Scientist: We have a nanobody designed against a DoxX family protein from Lysobacter.

The target sequence is: MERNAGWLAGRVLVASVFIAMGSYRLLAWAGGEAIGSAAVIASTAELLLGLAMAAGWQLRWTATLAAVAMLVDALVSHPFWSFEGAQRGAQLLHFMKNVSIIGGLLLLAFANRHRHH

The starting nanobody is: QVQLVESGGGLVQAGGSLRLSCGASGTDLEDNDVGWYRQASGKQRELVASISNEGGTNYADSVKGRFTISRDNAKNTVYLQMNSLKPEDTAVYYCKAILFPLFDSDEYWGQGTQVTVSS

The predicted pose of the binder on its target:
């Protein structure tokens, strides 16, 4: 594998949303916010998944799992088709950001050195 | 549109009681984690009490035993019962609702209601 700072940076940046948002929610919980148990579990899983991807551990599986999770999140959390007006536009933006992240995750999951020469 | 509206603030003498209400439209508070925050003049906003969508509660040490947070899902309302009020409880009180679907969150704030405790 070519040692490329750009590849490492890209991998870490794609993983960063999982690390940052998982940490943010867990720190809020630790700071006293009453947060539902499902959200605490999901945030813990999100943080661990992000750390695994940043470390490059089992990228095919971790990035694929993250892509599936982002798709589920987009459908459940950002159903823009059910909104009107300004809320529809805002939800569409969040939905499409998730779609973009999925693209990056798929590139990570299926990146190969070369197919063959 | 999601809106949170606080009510029940006002002027009260030390030792008195007030009940704040946070009513919502555009979202079901049943699905939200809800918190009451306060900001005294010149100070940072601080968490006072919170209640999760599962009913778990947490309180700041400065209000434990005096304040009680509760929810009435039928009325789509969260309450803060404030007893044994002290002058240091004087602040603008804000309601915050958070929905945590999976790996995301939607956060909403009310406009605030003034609570003033006189000696």
């Amino acid at each position: 594998m070519e040692r490329n700072a750009g590849w490492l940076a890209g991998r870490v940046l794609v993983a960063s949303v999982f690390i940052a948002m998982g940490s943010y929610r867990l720190l809020a919980w630790a700071g006293g916010e009453a947060i539902g148990s499902a959200a605490v579990i999901a945030s813990t899983a999100e943080l661990l998944l992000g750390l695994a991807m940043a470390a490059g551990w089992q990228l095919r599986w971790t990035a694929t799992l993250a892509a599936v999770a982002m798709l589920v999140d987009a459908l459940v959390s950002h159903p823009f088709w059910s909104f009107e007006g300004a809320q529809r536009g805002a939800q569409l933006l969040h939905f499409m950001k998730n779609v973009s992240i999925i693209g990056g995750l798929l590139l990570l999951a299926f990146a190969n050195r070369h197919r063959h020469h | 549109q999601v809106q949170l509206v606080e009510s029940g603030g006002g002027l009260v003498q030390a030792g008195g009681s007030l009940r704040l209400s946070c009513g919502a439209s555009g979202t079901d508070l049943e699905d939200n984690d809800v918190g009451w925050y306060r900001q005294a003049s010149g100070k940072q906003r601080e968490l006072v009490a919170s209640i999760s969508n599962e009913g778990g509660t947490n309180y700041a040490d400065s209000v434990k035993g005096r304040f009680t947070i509760s929810r009435d899902n039928a009325k789509n309302t969260v309450y803060l019962q404030m007893n044994s009020l002290k002058p240091e409880d004087t602040a603008v009180y804000y309601c915050k609702a958070i929905l945590f679907p999976l790996f995301d969150s939607d956060e909403y704030w009310g406009q605030g209601t003034q609570v003033t405790v006189s000696s």

How does it sit on the target?

Colleague: The structures and outcomes here all come from computation, with nothing measured experimentally. Numbering runs sequentially along each chain, without an antibody scheme.

The nanobody covers two patches. Around a target loop, its CDR2 residues Asn58, Ser50 and Glu54 hydrogen-bond to the backbone of target Gly32, Ala34 and Ser37, respectively, and Asp33 of CDR1 does so to target Gly36. Binder Tyr37, Leu47 and Lys96 surround target Glu33. At the second patch, CDR3 lays Phe100, Leu102 and Phe103 against the target's helices. Each round is compared with the parent sequence, meaning the best design so far.

Scientist: What does L102V do?

Colleague: It ranks about the same, so the parent sequence stays. Binder Leu102 rests against target Val72, while the shorter valine only grazes nearby residues. That contact apparently contributes little in the starting design.

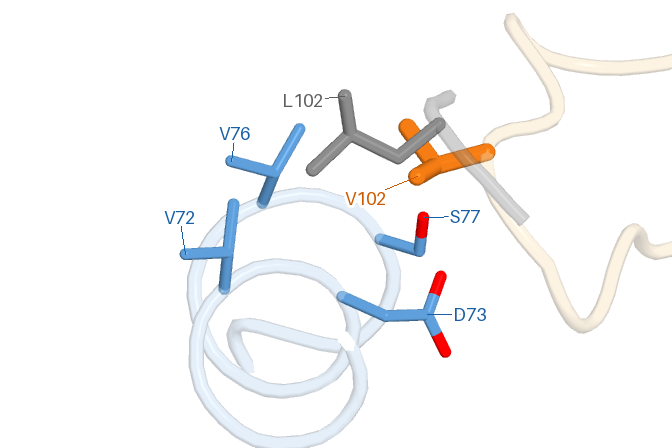
L102V is shown with the old side chain in gray, the new one in orange, and target Val72, Asp73, Val76 and Ser77 in blue. The close-ups each come from a single predicted structure, whose polar contacts are dashed; the text follows the consensus of the predictions, so the two can differ.

Scientist: And K96A?

Colleague: Predicted binding is weaker. Lys96 in CDR3 forms a salt bridge with target Glu33. Alanine has neither the charge nor the reach, and the variant has no reliable placement, suggesting that this charge pair helps anchor the nanobody.

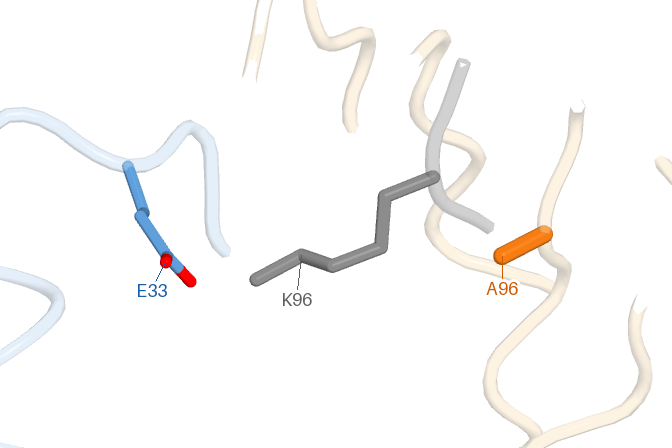
K96A is shown beside target Glu33.

Scientist: How does N58L+L102F+E107D fare?

Colleague: It ranks lower. In the parent sequence, Asn58 hydrogen-bonds to target Gly32, Leu102 meets target Val72, and Glu107 brushes target Tyr24. Leucine cannot supply asparagine's side-chain hydrogen bond, but with three mutations and an uncertain structure, the cause stays open.

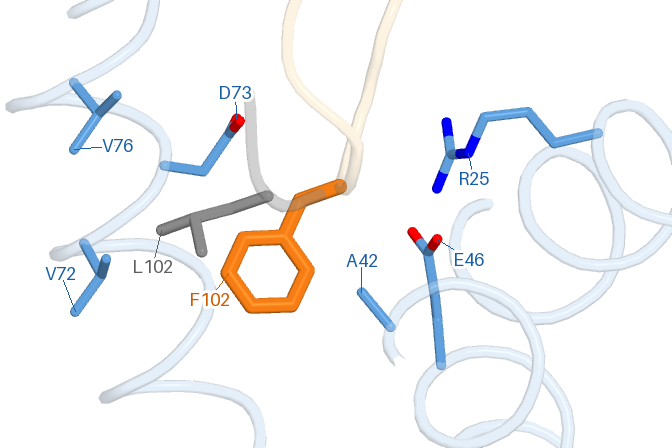
L102F is shown among target Arg25, Glu46, Val72 and Asp73.

Scientist: What about I51T+F100Y+F103L?

Colleague: Predicted binding is essentially unchanged, and none is kept. Binder Leu103 retains phenylalanine's contacts with target Glu46 and Ala69 and adds Met70 and Asp73, so a ring seems dispensable there. Binder Tyr100 loses the contact with target Ala39, while position 51 stays at the margin. Gains and losses may cancel.

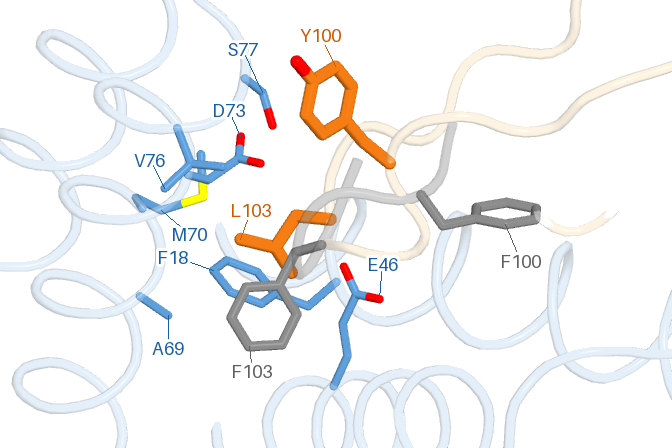
F103L and F100Y are shown with target Phe18, Glu46, Ala69, Met70 and Asp73.

Scientist: And F103E on its own?

Colleague: It is predicted to bind worse. Binder Phe103 lies against target Glu46 and Ala69, and the variant finds no convincing fit. Glutamate probably sacrifices hydrophobic packing while bringing a negative charge near target Glu46 and Asp73.

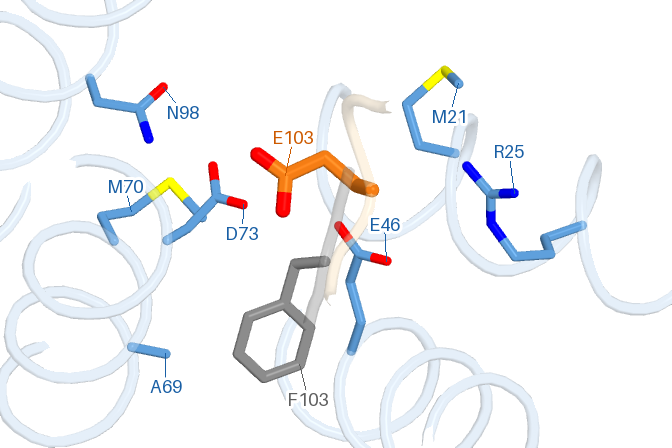
F103E is shown with target Arg25, Glu46, Ala69 and Asp73.

Scientist: What comes of S52L+F100V+L102Y?

Colleague: This round ranks lower. Binder Ser52 sits against target Ala34 and Ile35, while Phe100 and Leu102 touch the helices. The new arrangement is unresolved. Leucine may crowd the target loop, though either CDR3 mutation could contribute.

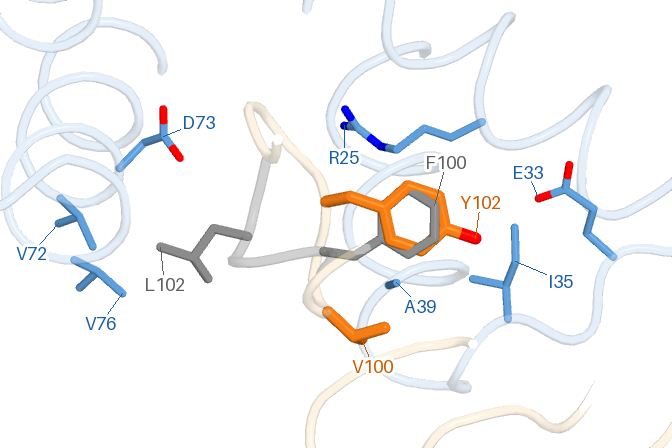
L102Y and F100V, with the variant laid onto the earlier design's pose, are shown near target Arg25, Ile35, Ala39 and Val72.

Scientist: How about I51W+N53S+E107Y?

Colleague: Predicted binding is weaker. The original residues only skim target Ala34, Gly36 and Tyr24, respectively, and the variant cannot be placed with confidence. Such light contacts don't explain the loss.

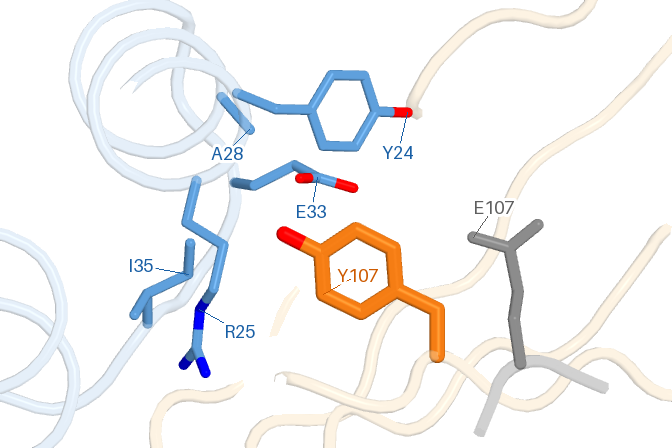
E107Y is shown with target Tyr24, Arg25 and Ala28.

Scientist: What happens with I98N+F103H+D106L?

Colleague: It ranks level with the parent sequence, which stays. Binder His103 lies against target Val17, Met21, Glu46 and Met70, and its backbone hydrogen-bonds to that glutamate, so a more polar ring can be accommodated. Positions 98 and 106 make little contact before or after. Elsewhere, binder Asp104 and Glu107 gain packing, while Asn58 loses some.

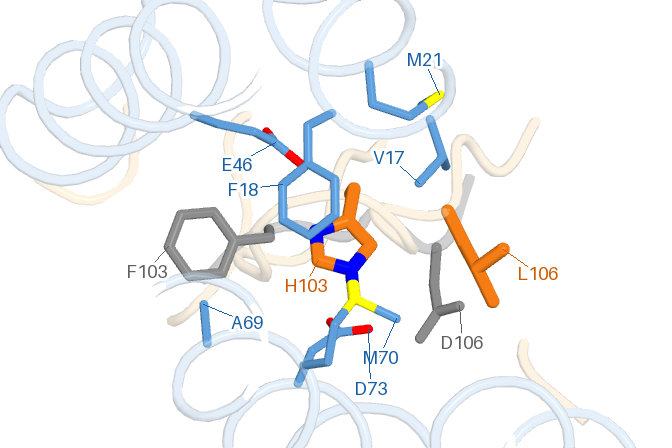
F103H and D106L are shown with target Val17, Met21, Glu46 and Met70.

Scientist: And S52Y+G56T+F103Y?

Colleague: That combination is predicted to bind worse. It enlarges binder Ser52 and Gly56, both near target Ala34, and adds a hydroxyl to the ring facing target Glu46 and Ala69. No dependable structure emerges. Crowding at the loop is plausible, but this round doesn't isolate it.

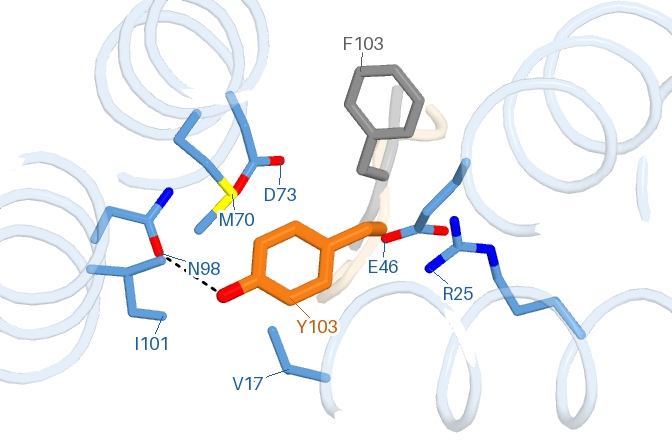
F103Y is shown among target Val17, Arg25, Glu46, Met70 and Asp73.

Scientist: What does S52I do alone?

Colleague: It ranks lower. The binder's small serine fits against target Ala34 and Ile35, whereas isoleucine leaves the docking uncertain. Leucine and tyrosine here also appear in lower-ranking variants, so the likely lesson is that this spot has little room.

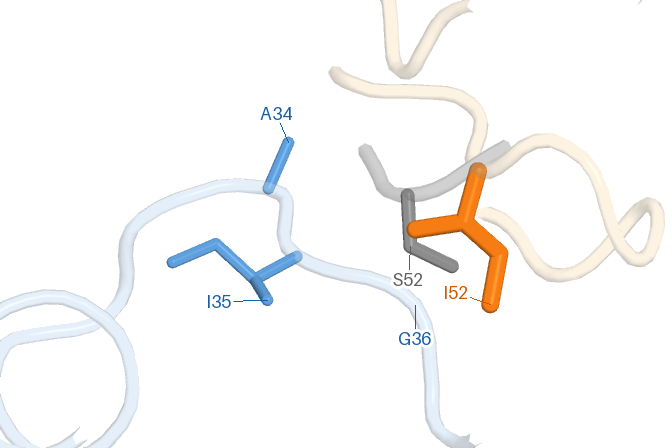
S52I is shown beside target Ala34, Ile35 and Gly36.

Scientist: How does D104Y compare?

Colleague: It is predicted to bind about equally well and isn't carried forward. Binder Asp104 hydrogen-bonds to target His78 but sits near the like charge of target Asp73. Tyrosine gives up both and leans on target Met21. Relief from repulsion may offset the lost bond.

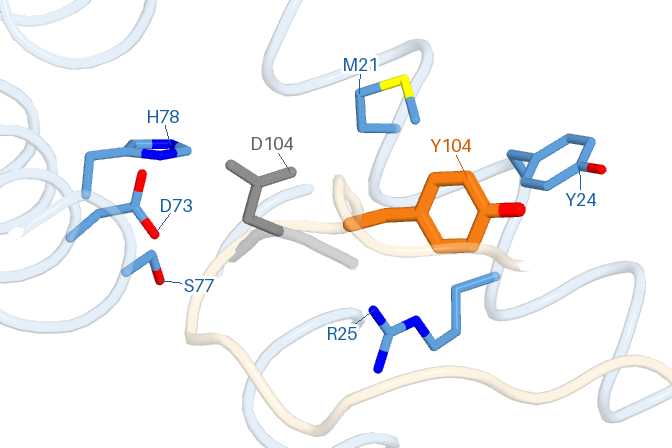
D104Y is shown with target Met21, Asp73 and His78.

Scientist: And S50V?

Colleague: Predicted binding is weaker. Binder Ser50 nestles against target Ala34 and hydrogen-bonds to its backbone. Valine is bulkier and has no hydroxyl, either of which could explain why the variant lacks a clear binding position.

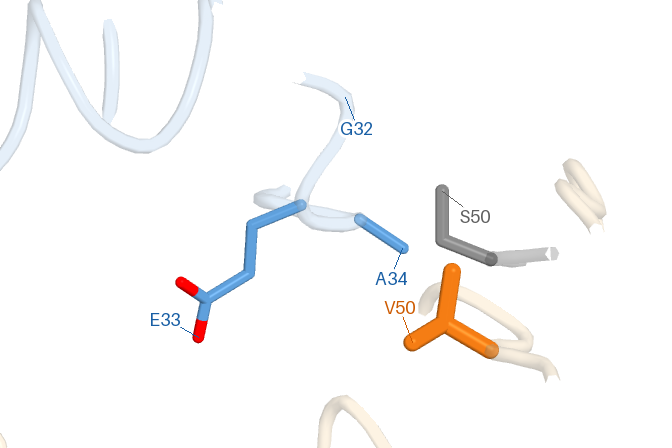
S50V is shown beside target Gly32, Glu33 and Ala34.

Scientist: What about P101F?

Colleague: It ranks far higher and becomes the parent sequence. Pro101 in CDR3 has no consistent contact, whereas phenylalanine lies across target Val72 and Val76, a helical turn apart. Covering that hydrophobic surface probably drives the gain, and removing proline may also let the loop adjust. Binder Leu102 gains packing against target Ala69 and Asp73, and binder Asp104 against that same aspartate.

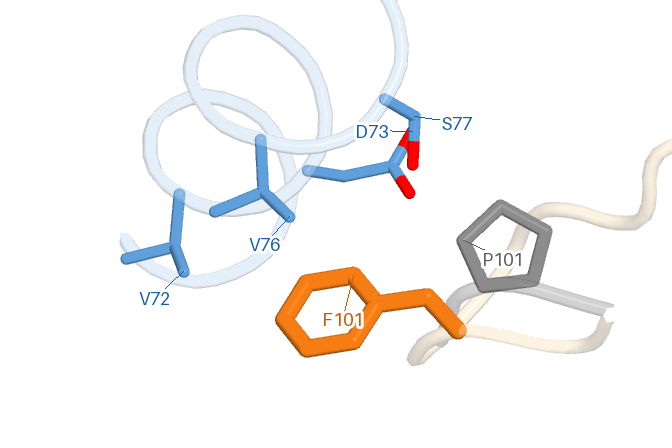
P101F is shown with target Val72, Asp73, Val76 and Ser77.

Scientist: How does E54S+F100I+F103K fare?

Colleague: It is predicted to bind far worse. In the new parent sequence, Glu54 hydrogen-bonds to target Ser37, Phe100 contacts target Arg25, Ala39 and Ala42, and Phe103 contacts target Phe18, Glu46 and Ala69. The variant has no trustworthy placement. Disturbing both patches at once may explain the size of the drop, but no single mutation can be blamed.

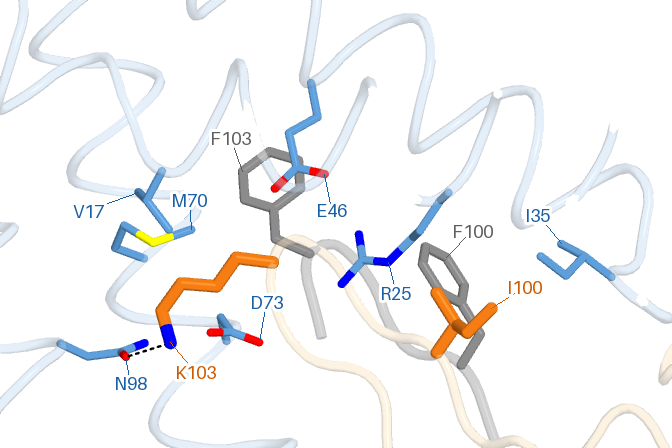
F103K and F100I are shown with target Arg25, Ile35, Glu46 and Asp73.

Scientist: And I51F+I98R+F101I?

Colleague: It ranks lower. Binder Arg98 gains a salt bridge to target Glu33, and position 51 remains peripheral. However, Ile101 touches target Ser77 in place of the two valines, and its neighbours lose some packing. Uncovering the valines may cost more than the new charge pair returns.

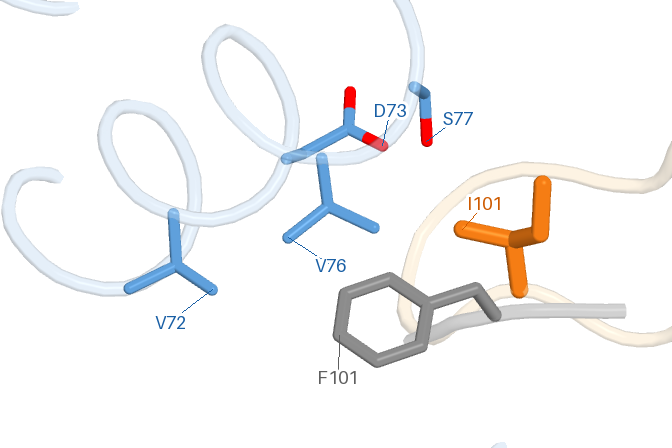
F101I is shown with target Val72, Asp73, Val76 and Ser77.

Scientist: What comes of F101Y+F103P+S105D?

Colleague: Predicted binding is weaker. Binder Asp105 gains a salt bridge with target Arg25, but Tyr101 shifts to target Ser77 and His78. Binder Pro103 trades phenylalanine's packing partners for target Val17 and Met70, and binder Leu102 leaves target Val72. Losing the valine patch again fits the outcome, though the mutations aren't separated.

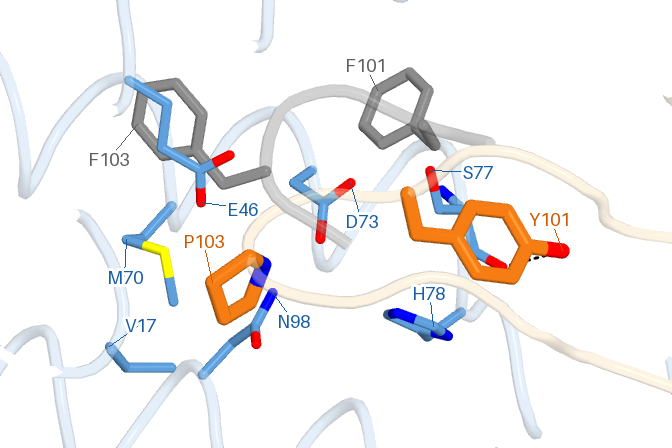
F103P and F101Y, with the old binder laid onto the new pose, are shown near target Val17, Met70, Ser77 and His78.

Scientist: How about N58V+F103A+D104T?

Colleague: This variant ranks lower. Binder Thr104 removes the charge conflict and hydrogen-bonds to target Asp73, His78 and Asn98. But Val58 loses the bond to target Gly32, and Ala103 makes backbone hydrogen bonds without the ring's packing. Binder Phe100 also slips off target Arg25 and Ala39, and Phe101 off target Val72. The added polar contacts apparently don't compensate.

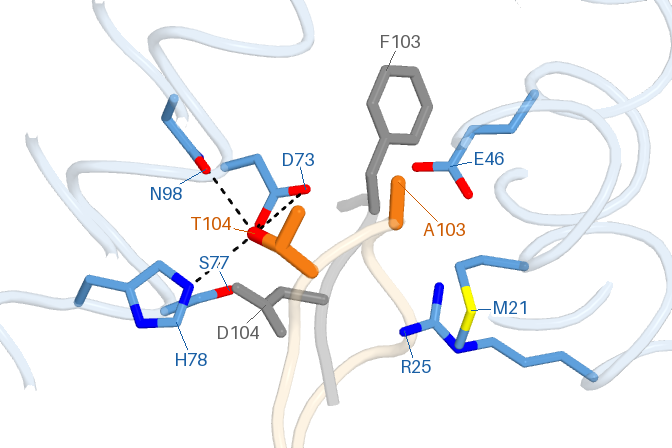
D104T and F103A are shown with target Glu46, Asp73, His78 and Asn98.

Scientist: What does D31T+N32Y+F100Y do?

Colleague: It is predicted to bind better, and all three mutations enter the parent sequence. Binder Tyr100 keeps the contacts with target Arg25 and Ala39, reaches target Ile35, and hydrogen-bonds to target Glu33. Nearby, Leu102 gains a backbone bond to target Arg25 while leaving Ala69, and Phe103 adds target Met70 and Asp73.

CDR1 positions 31 and 32 make no lasting contact before or after, so Tyr100 is the tempting explanation. Yet it isn't isolated, and in the earlier combination it makes no stable contact, so its value may depend on its neighbours.

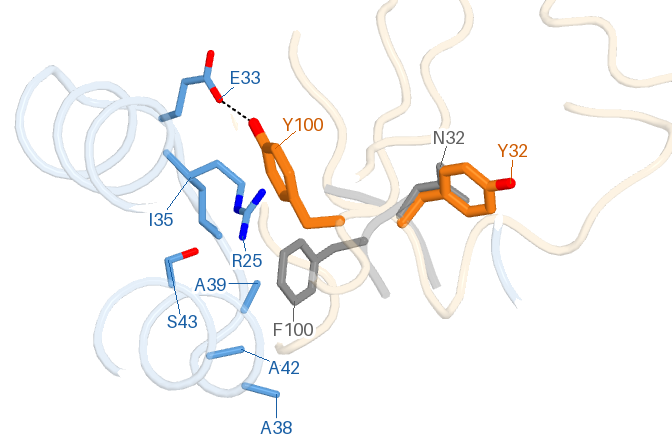
F100Y and N32Y are shown with target Arg25, Glu33, Ile35 and Ala39.

Scientist: Which design is best overall?

Colleague: The one carrying D31T+N32Y+F100Y+P101F. It ranks far higher than the start, with moderate confidence in its predicted interface.

Its sequence is: QVQLVESGGGLVQAGGSLRLSCGASGTDLETYDVGWYRQASGKQRELVASISNEGGTNYADSVKGRFTISRDNAKNTVYLQMNSLKPEDTAVYYCKAILYFLFDSDEYWGQGTQVTVSS

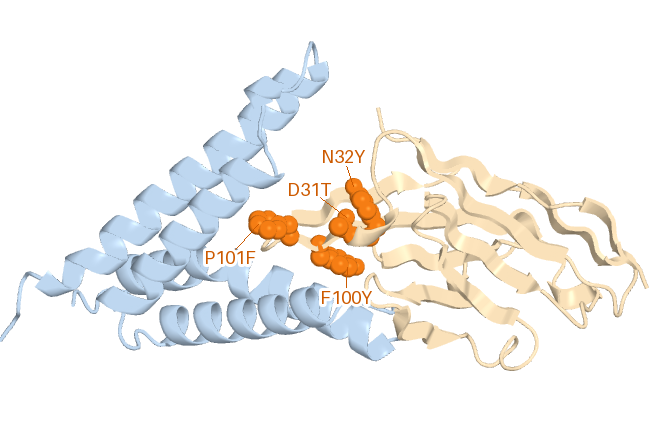
The whole final complex is shown with the target in pale blue, the binder in pale orange, and the side chains that differ from the start as orange spheres.

Scientist: So what does this target want from a binder?

Colleague: At the target loop, the predictions favor a close polar fit: small serines at binder positions 50 and 52, and Lys96 paired with target Glu33. Binder Glu54 and Asn58 also supply hydrogen bonds, though the case for keeping them rests on combined mutations.

At the helices, they favor broad packing from CDR3, above all Phe101 over target Val72 and Val76. Tyr100 can add a hydrogen bond to its ring contacts. Position 103 seems to suit a sizeable uncharged side chain such as phenylalanine, leucine or histidine, while 102 and 104 each tolerate a substitution in the starting design.

They argue against branched hydrophobic residues at 50 or 52, removing Lys96, placing glutamate at 103, and giving up the hydrophobic packing for extra salt bridges or hydrogen bonds.